# Editing a minibinder against an Actinomycetes DUF3107 domain-containing protein

Target sequence: MDIRIGIFNSPREIGFETSQPAAEVEAAVAAALADPTGYLKLGDDKGRIYVVPTSGLAYVEIGSEESRRVGFVA

Starting binder, 80 residues: GNEPNPEDEREYTREEVERLLSSGEFRFFRRNFRNYLRYRRRGNEELAEAYLKLFRRTFERYRHRFKISFEEFLEILARQ

The site on the target combined a strand (A58 to I62), a largely hydrophobic helix face (E26, V29, A30, L33) and the loop residue F8. Target E13 and E61 formed an acidic patch. The binder met this surface with helices 2 and 3.

All structures and binding changes here were computed, not measured. Each design was compared with the baseline, the best design up to that point. Below, residues belong to the binder unless marked as the target's.

## Design 1: N35S+A50L+F55L+F73L

N35S+A50L+F55L+F73L was predicted to bind better than the start and became the baseline. On helix 3, L50 reached target A34 as well as A30 and L33, plausibly covering more hydrophobic surface than alanine. On helix 2, S35 gave up a hydrogen bond to target E61, while Y39 gained one to target E26. Positions 55 and 73 made no lasting target contact, and no edit's contribution was isolated.

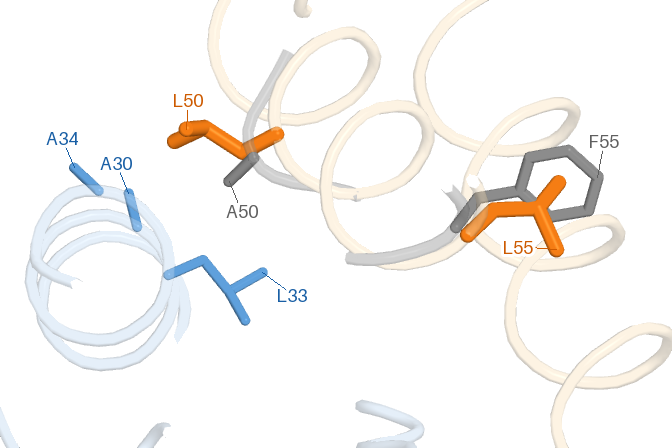
A50L and F55L with target A30, L33 and A34; old side chains are gray, new ones orange and target residues blue. In every panel, a dashed line is a polar contact in that particular model; the description keeps to bonds found in a majority of the models.

## Design 2: F28A+L77A

F28A+L77A was predicted to bind worse and was dropped. Without its ring, position 28 on helix 2 still lay against target A58 and Y59, but R57 lost its hydrogen bond to target T54, and T58 left target F8. Position 77, on helix 4, was outside the interface.

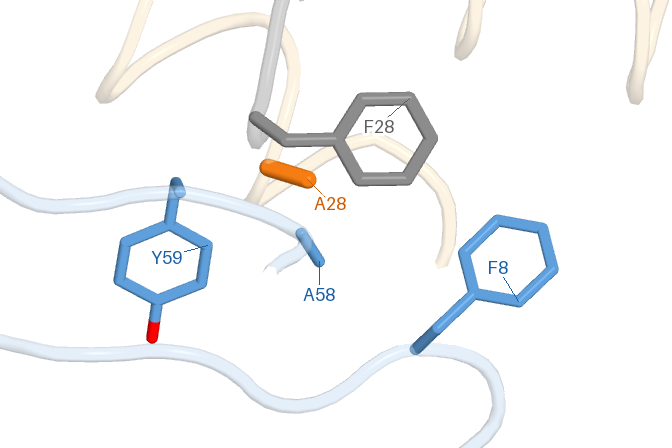
F28A with target F8, A58 and Y59.

## Design 3: Y51V+R57A

With Y51V+R57A, the design was predicted to bind far worse. Both helix 3 residues had hydrogen-bonded to the target backbone, Y51 at V60 and R57 at T54. Their short, nonpolar replacements could not, and V51 only grazed target L33, suggesting that both reach and polar groups mattered.

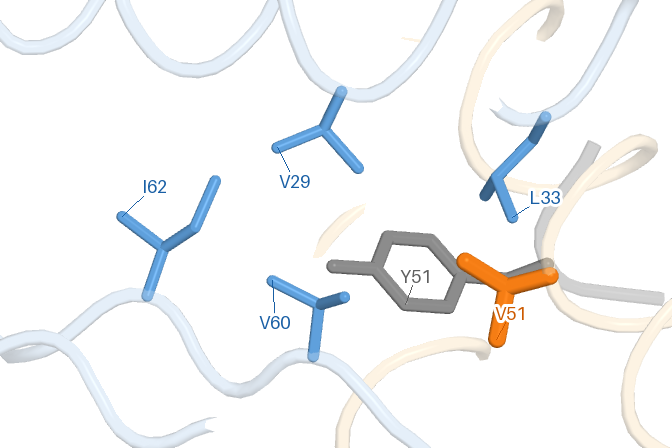
Y51V with target V29, L33, V60 and I62.

## Design 4: E3P+F28A

E3P+F28A was predicted to bind better, and both edits joined the baseline. A28 stayed against target Y59, R31 gained packing on target R4, and T58 bonded to the backbone of target A58. P3 sat in a loop outside the interface. Since F28A also appeared in design 2, the partner edits probably made the difference, though the contacts did not reveal how.

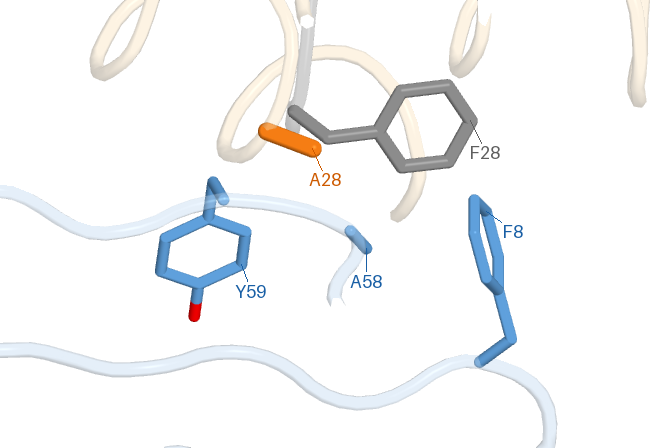
F28A with target F8, A58 and Y59.

## Design 5: R42Y+L50V

The pair R42Y+L50V was predicted to bind worse. Uncharged Y42, on helix 2, could not keep arginine's salt bridge to target E26, and the shorter V50 no longer reached target A34. Either loss could have been responsible.

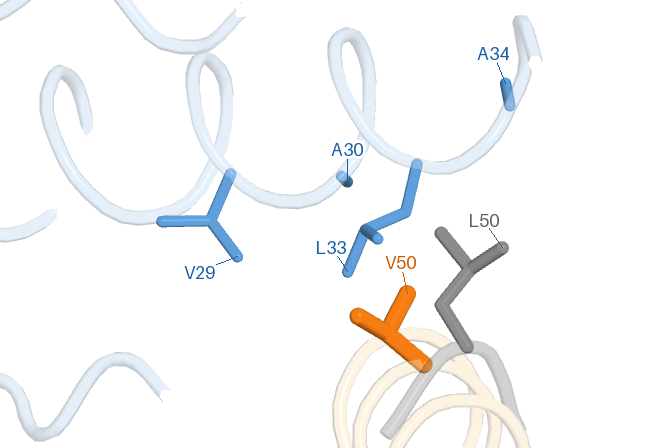
L50V with target V29, A30, L33 and A34.

## Design 6: R31Q+R38K+Y39L+L50M

R31Q+R38K+Y39L+L50M was predicted to bind far worse. Neutral Q31 lost the salt bridges to target E13 and E61, while K38 and L39 lost hydrogen bonds to target I62 and E26, respectively. M50 missed target A34. A new bridge from R27 to target E13 apparently could not offset so much lost polar contact along helix 2.

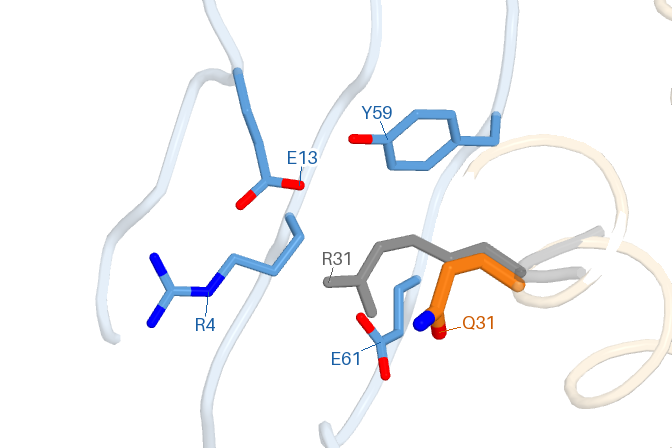
R31Q with target R4, E13, Y59 and E61.

## Design 7: R34L+S35E

After R34L+S35E, the design was predicted to bind far worse. L34 gave up a salt bridge to target E61, and E35 put a negative charge beside that same glutamate, which serine had only brushed. Attraction had probably turned into repulsion.

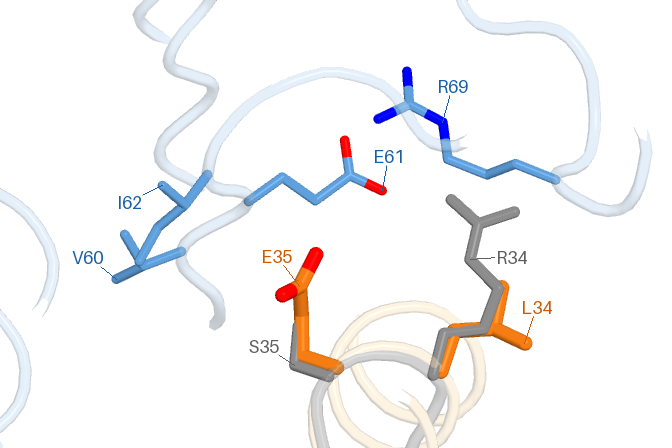
S35E and R34L with target V60, E61, I62 and R69.

## Design 8: R31E+L47K

R31E+L47K was predicted to bind far worse. Where arginine had bridged target E13 and E61, E31 faced the latter with a like charge. The binder shifted, and N32 lost its hold on the target strand. K47, on helix 3, traded packing on target A30 for a salt bridge to target E26, and R27 reached the acidic patch, but these gains evidently fell short.

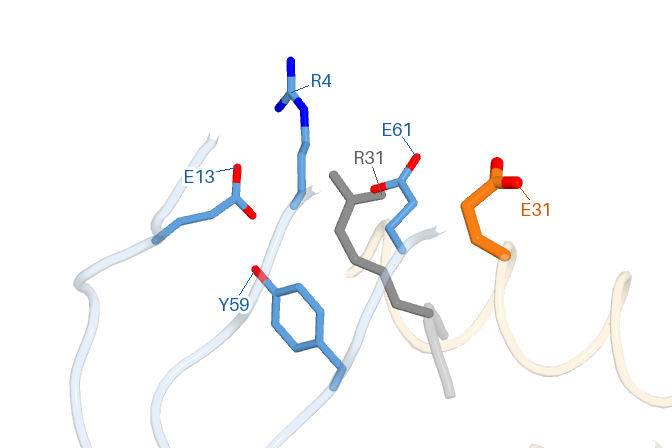
R31E with target R4, E13, Y59 and E61.

## Design 9: R27S+N32Q+R38H+Y62L

The combination R27S+N32Q+R38H+Y62L was predicted to bind worse. Q32 kept the hydrogen bond to the backbone of target A58, but neither it nor S27 packed against target Y59. The shorter H38 lost target I62, L62 lost target F8, and the binder moved on the site.

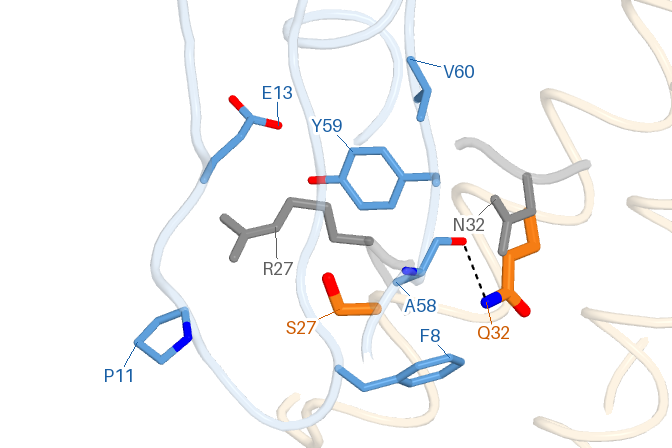
N32Q and R27S with target F8, P11, E13, A58, Y59 and V60.

## Design 10: N32Q+L50F

N32Q+L50F was predicted to bind far worse. The binder could not be placed reliably, leaving its new contacts unknown. N32 had fitted against the target strand and L50 against the target helix, so larger side chains may have crowded either spot.

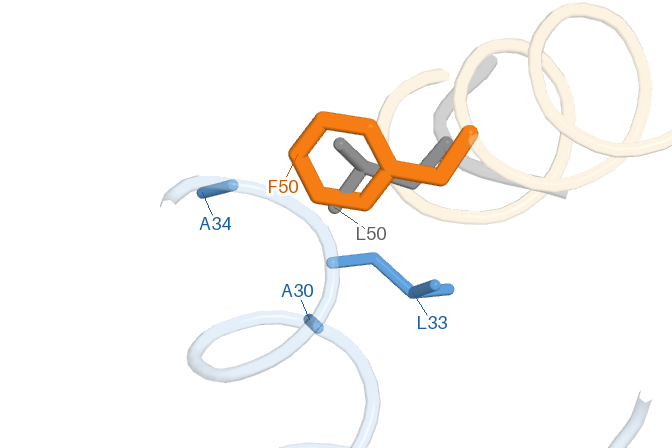
L50F with target A30, L33 and A34.

## Design 11: R27Y+Y39N

Carrying R27Y+Y39N, the design was predicted to bind worse. Y27 stayed on target Y59 and added a hydrogen bond to target E13. The shorter N39, however, lost both its packing and its hydrogen bond at target E26, which may have outweighed that gain.

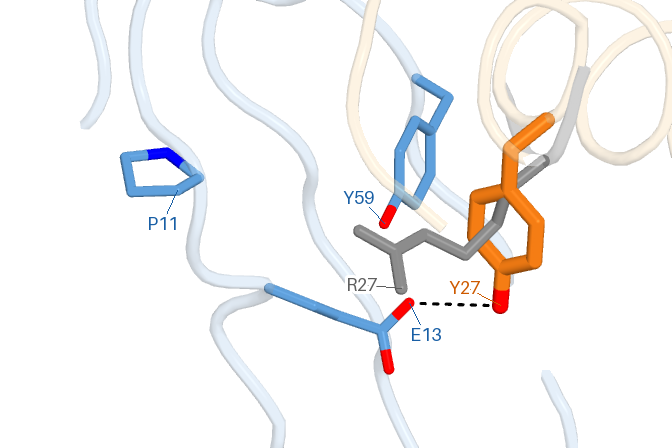
R27Y with target P11, E13 and Y59.

## Design 12: Y51W+L74V

Y51W+L74V was predicted to bind better and became the baseline. Tryptophan, a hydrogen-bond donor like tyrosine, kept the bond to the backbone of target V60, while its larger ring system extended the packing from target V29 and V60 to I62. Nearby, L54 gained target Y59, although R42 lost its salt bridge. V74 made no lasting target contact, so W51 was the likelier, but unproven, contributor.

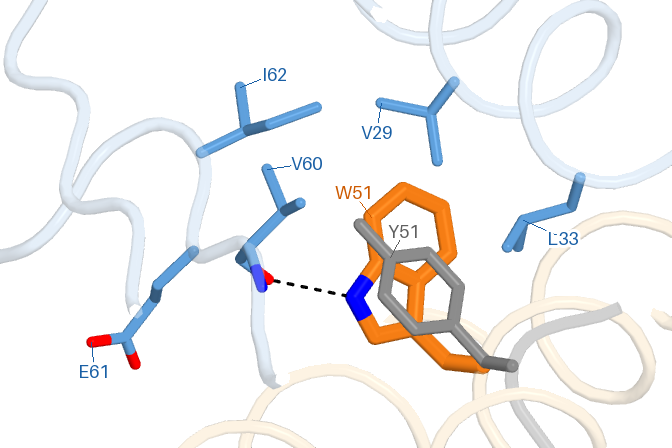
Y51W with target V29, L33, V60, E61 and I62.

## Design 13: A28I+S35F+L47R+L50R

A28I+S35F+L47R+L50R was predicted to bind far worse. No dependable arrangement of the complex emerged. L50 had covered target V29, A30 and L33, a hydrophobic patch likely to suit charged arginine poorly, but the other three edits also added bulk at the interface.

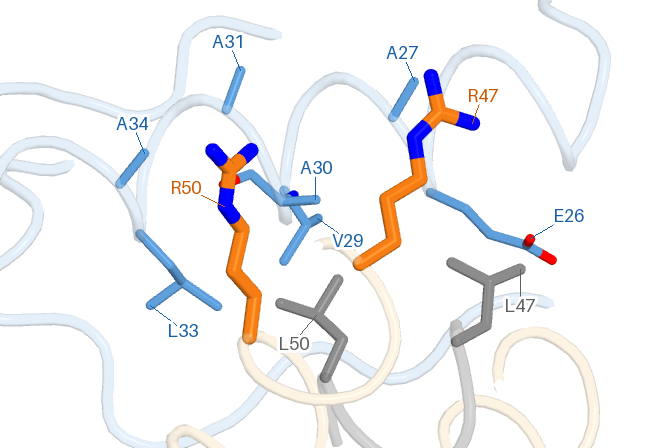
L50R and L47R with target E26, V29, A30, L33 and their neighbors.

## Design 14: L54S+R61L

With L54S+R61L on helix 3, the design was predicted to bind far worse. Small, polar S54 only skimmed target L33 and L57, whereas leucine had packed against target L33 and Y59. L61 lost target F8 and the binder shifted, consistent with helix 3 losing support.

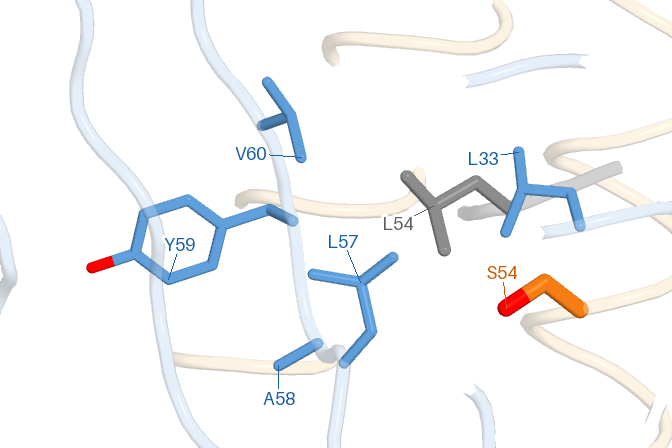
L54S with target L33, L57, A58, Y59 and V60.

## Design 15: S35H+R61L

S35H+R61L was predicted to bind far worse. The edited residues' own contacts did not explain this: H35 gained packing on target I62, and L61 stayed on target F8. The cost may have been indirect, since R34 lost its bridge to target E61, and R27 and T58 both lost packing.

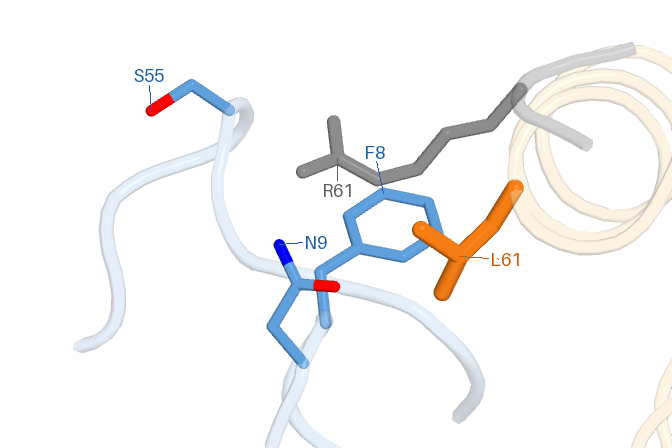
R61L with target F8, N9 and S55.

## Design 16: R27V+W51Y+T58I+R61N

The set R27V+W51Y+T58I+R61N was predicted to bind far worse. Y51 kept its hydrogen bond but lost target V29 and I62. Lacking a hydroxyl, I58 no longer bonded to target A58. N61 left target F8, V27 hardly reached target Y59, and the binder changed position.

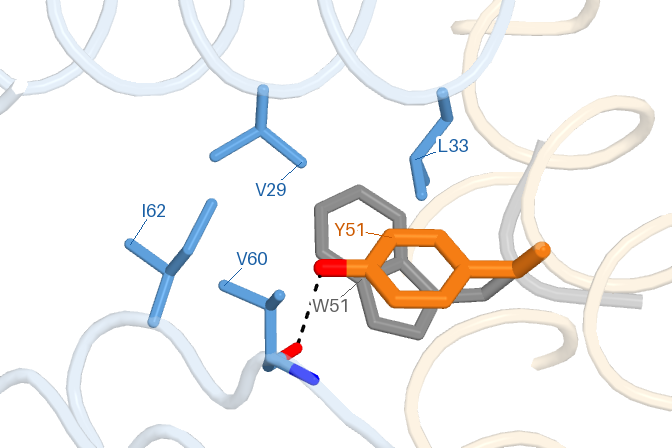
W51Y with target V29, L33, V60 and I62.

## Design 17: R27E+R31K+S35D+Y39F

R27E+R31K+S35D+Y39F was predicted to bind far worse. K31 preserved both salt bridges, and D35 bonded to the backbone of target I62. However, E27 left target Y59, and F39 lacked the hydroxyl that had bonded to target E26. Two more acids near the target's acidic patch may also have hurt.

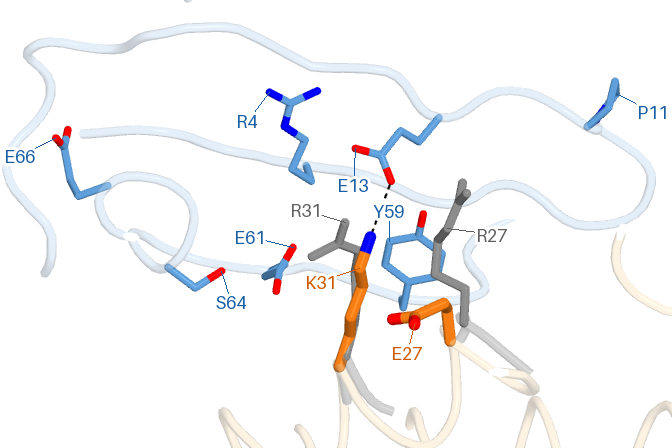
R31K and R27E with target R4, E13, Y59, E61 and their neighbors.

## Design 18: R34Y+T58Y

With R34Y+T58Y, the design was predicted to bind worse. Y34 forfeited the salt bridge to target E61. Y58 packed against target F8 and A58 but lost threonine's hydrogen bond to the backbone, suggesting that aromatic bulk did not replace these polar contacts.

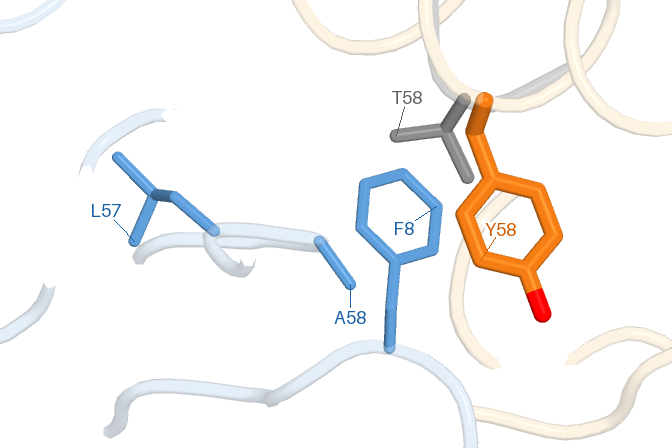
T58Y with target F8, L57 and A58.

## The resulting binder

Design 12 was the best overall and was predicted to bind far better than the start. It carried E3P+F28A+N35S+A50L+Y51W+F55L+F73L+L74V.

Final sequence: GNPPNPEDEREYTREEVERLLSSGEFRAFRRNFRSYLRYRRRGNEELAELWLKLLRRTFERYRHRFKISFEELVEILARQ

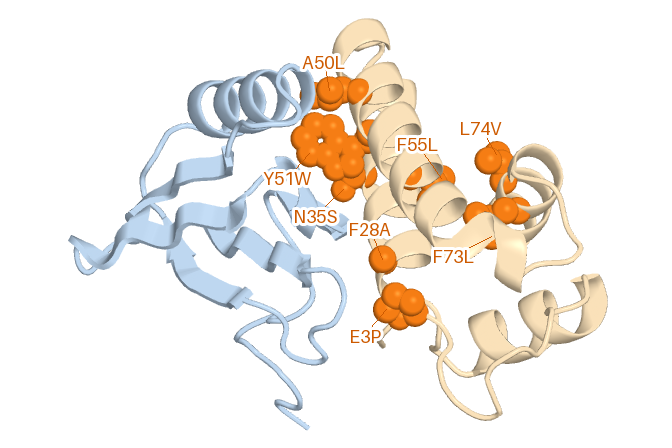
The final complex, with the target pale blue, the binder pale orange and side chains changed from the start as orange spheres.

## What this target wants from a binder

Because edits came in groups, preferences at single positions remained inferences. On helix 3, the predictions favored leucines at 50 and 54 over the target's hydrophobic patch, tryptophan at 51 for packing plus a hydrogen bond, and R61 and Y62 against target F8. On helix 2, they favored arginines at 31 and 34 facing the acidic patch, a small, neutral serine at 35, and tyrosine at 39 for target E26. Hydrogen-bond donors N32, R38, R57 and T58 engaged the target backbone.

The predictions argued against acids at 27, 31 or 35, bulk at 35, charge or an aromatic ring at 50, small side chains at 51 or 54, and giving up hydrogen bonds to the target backbone.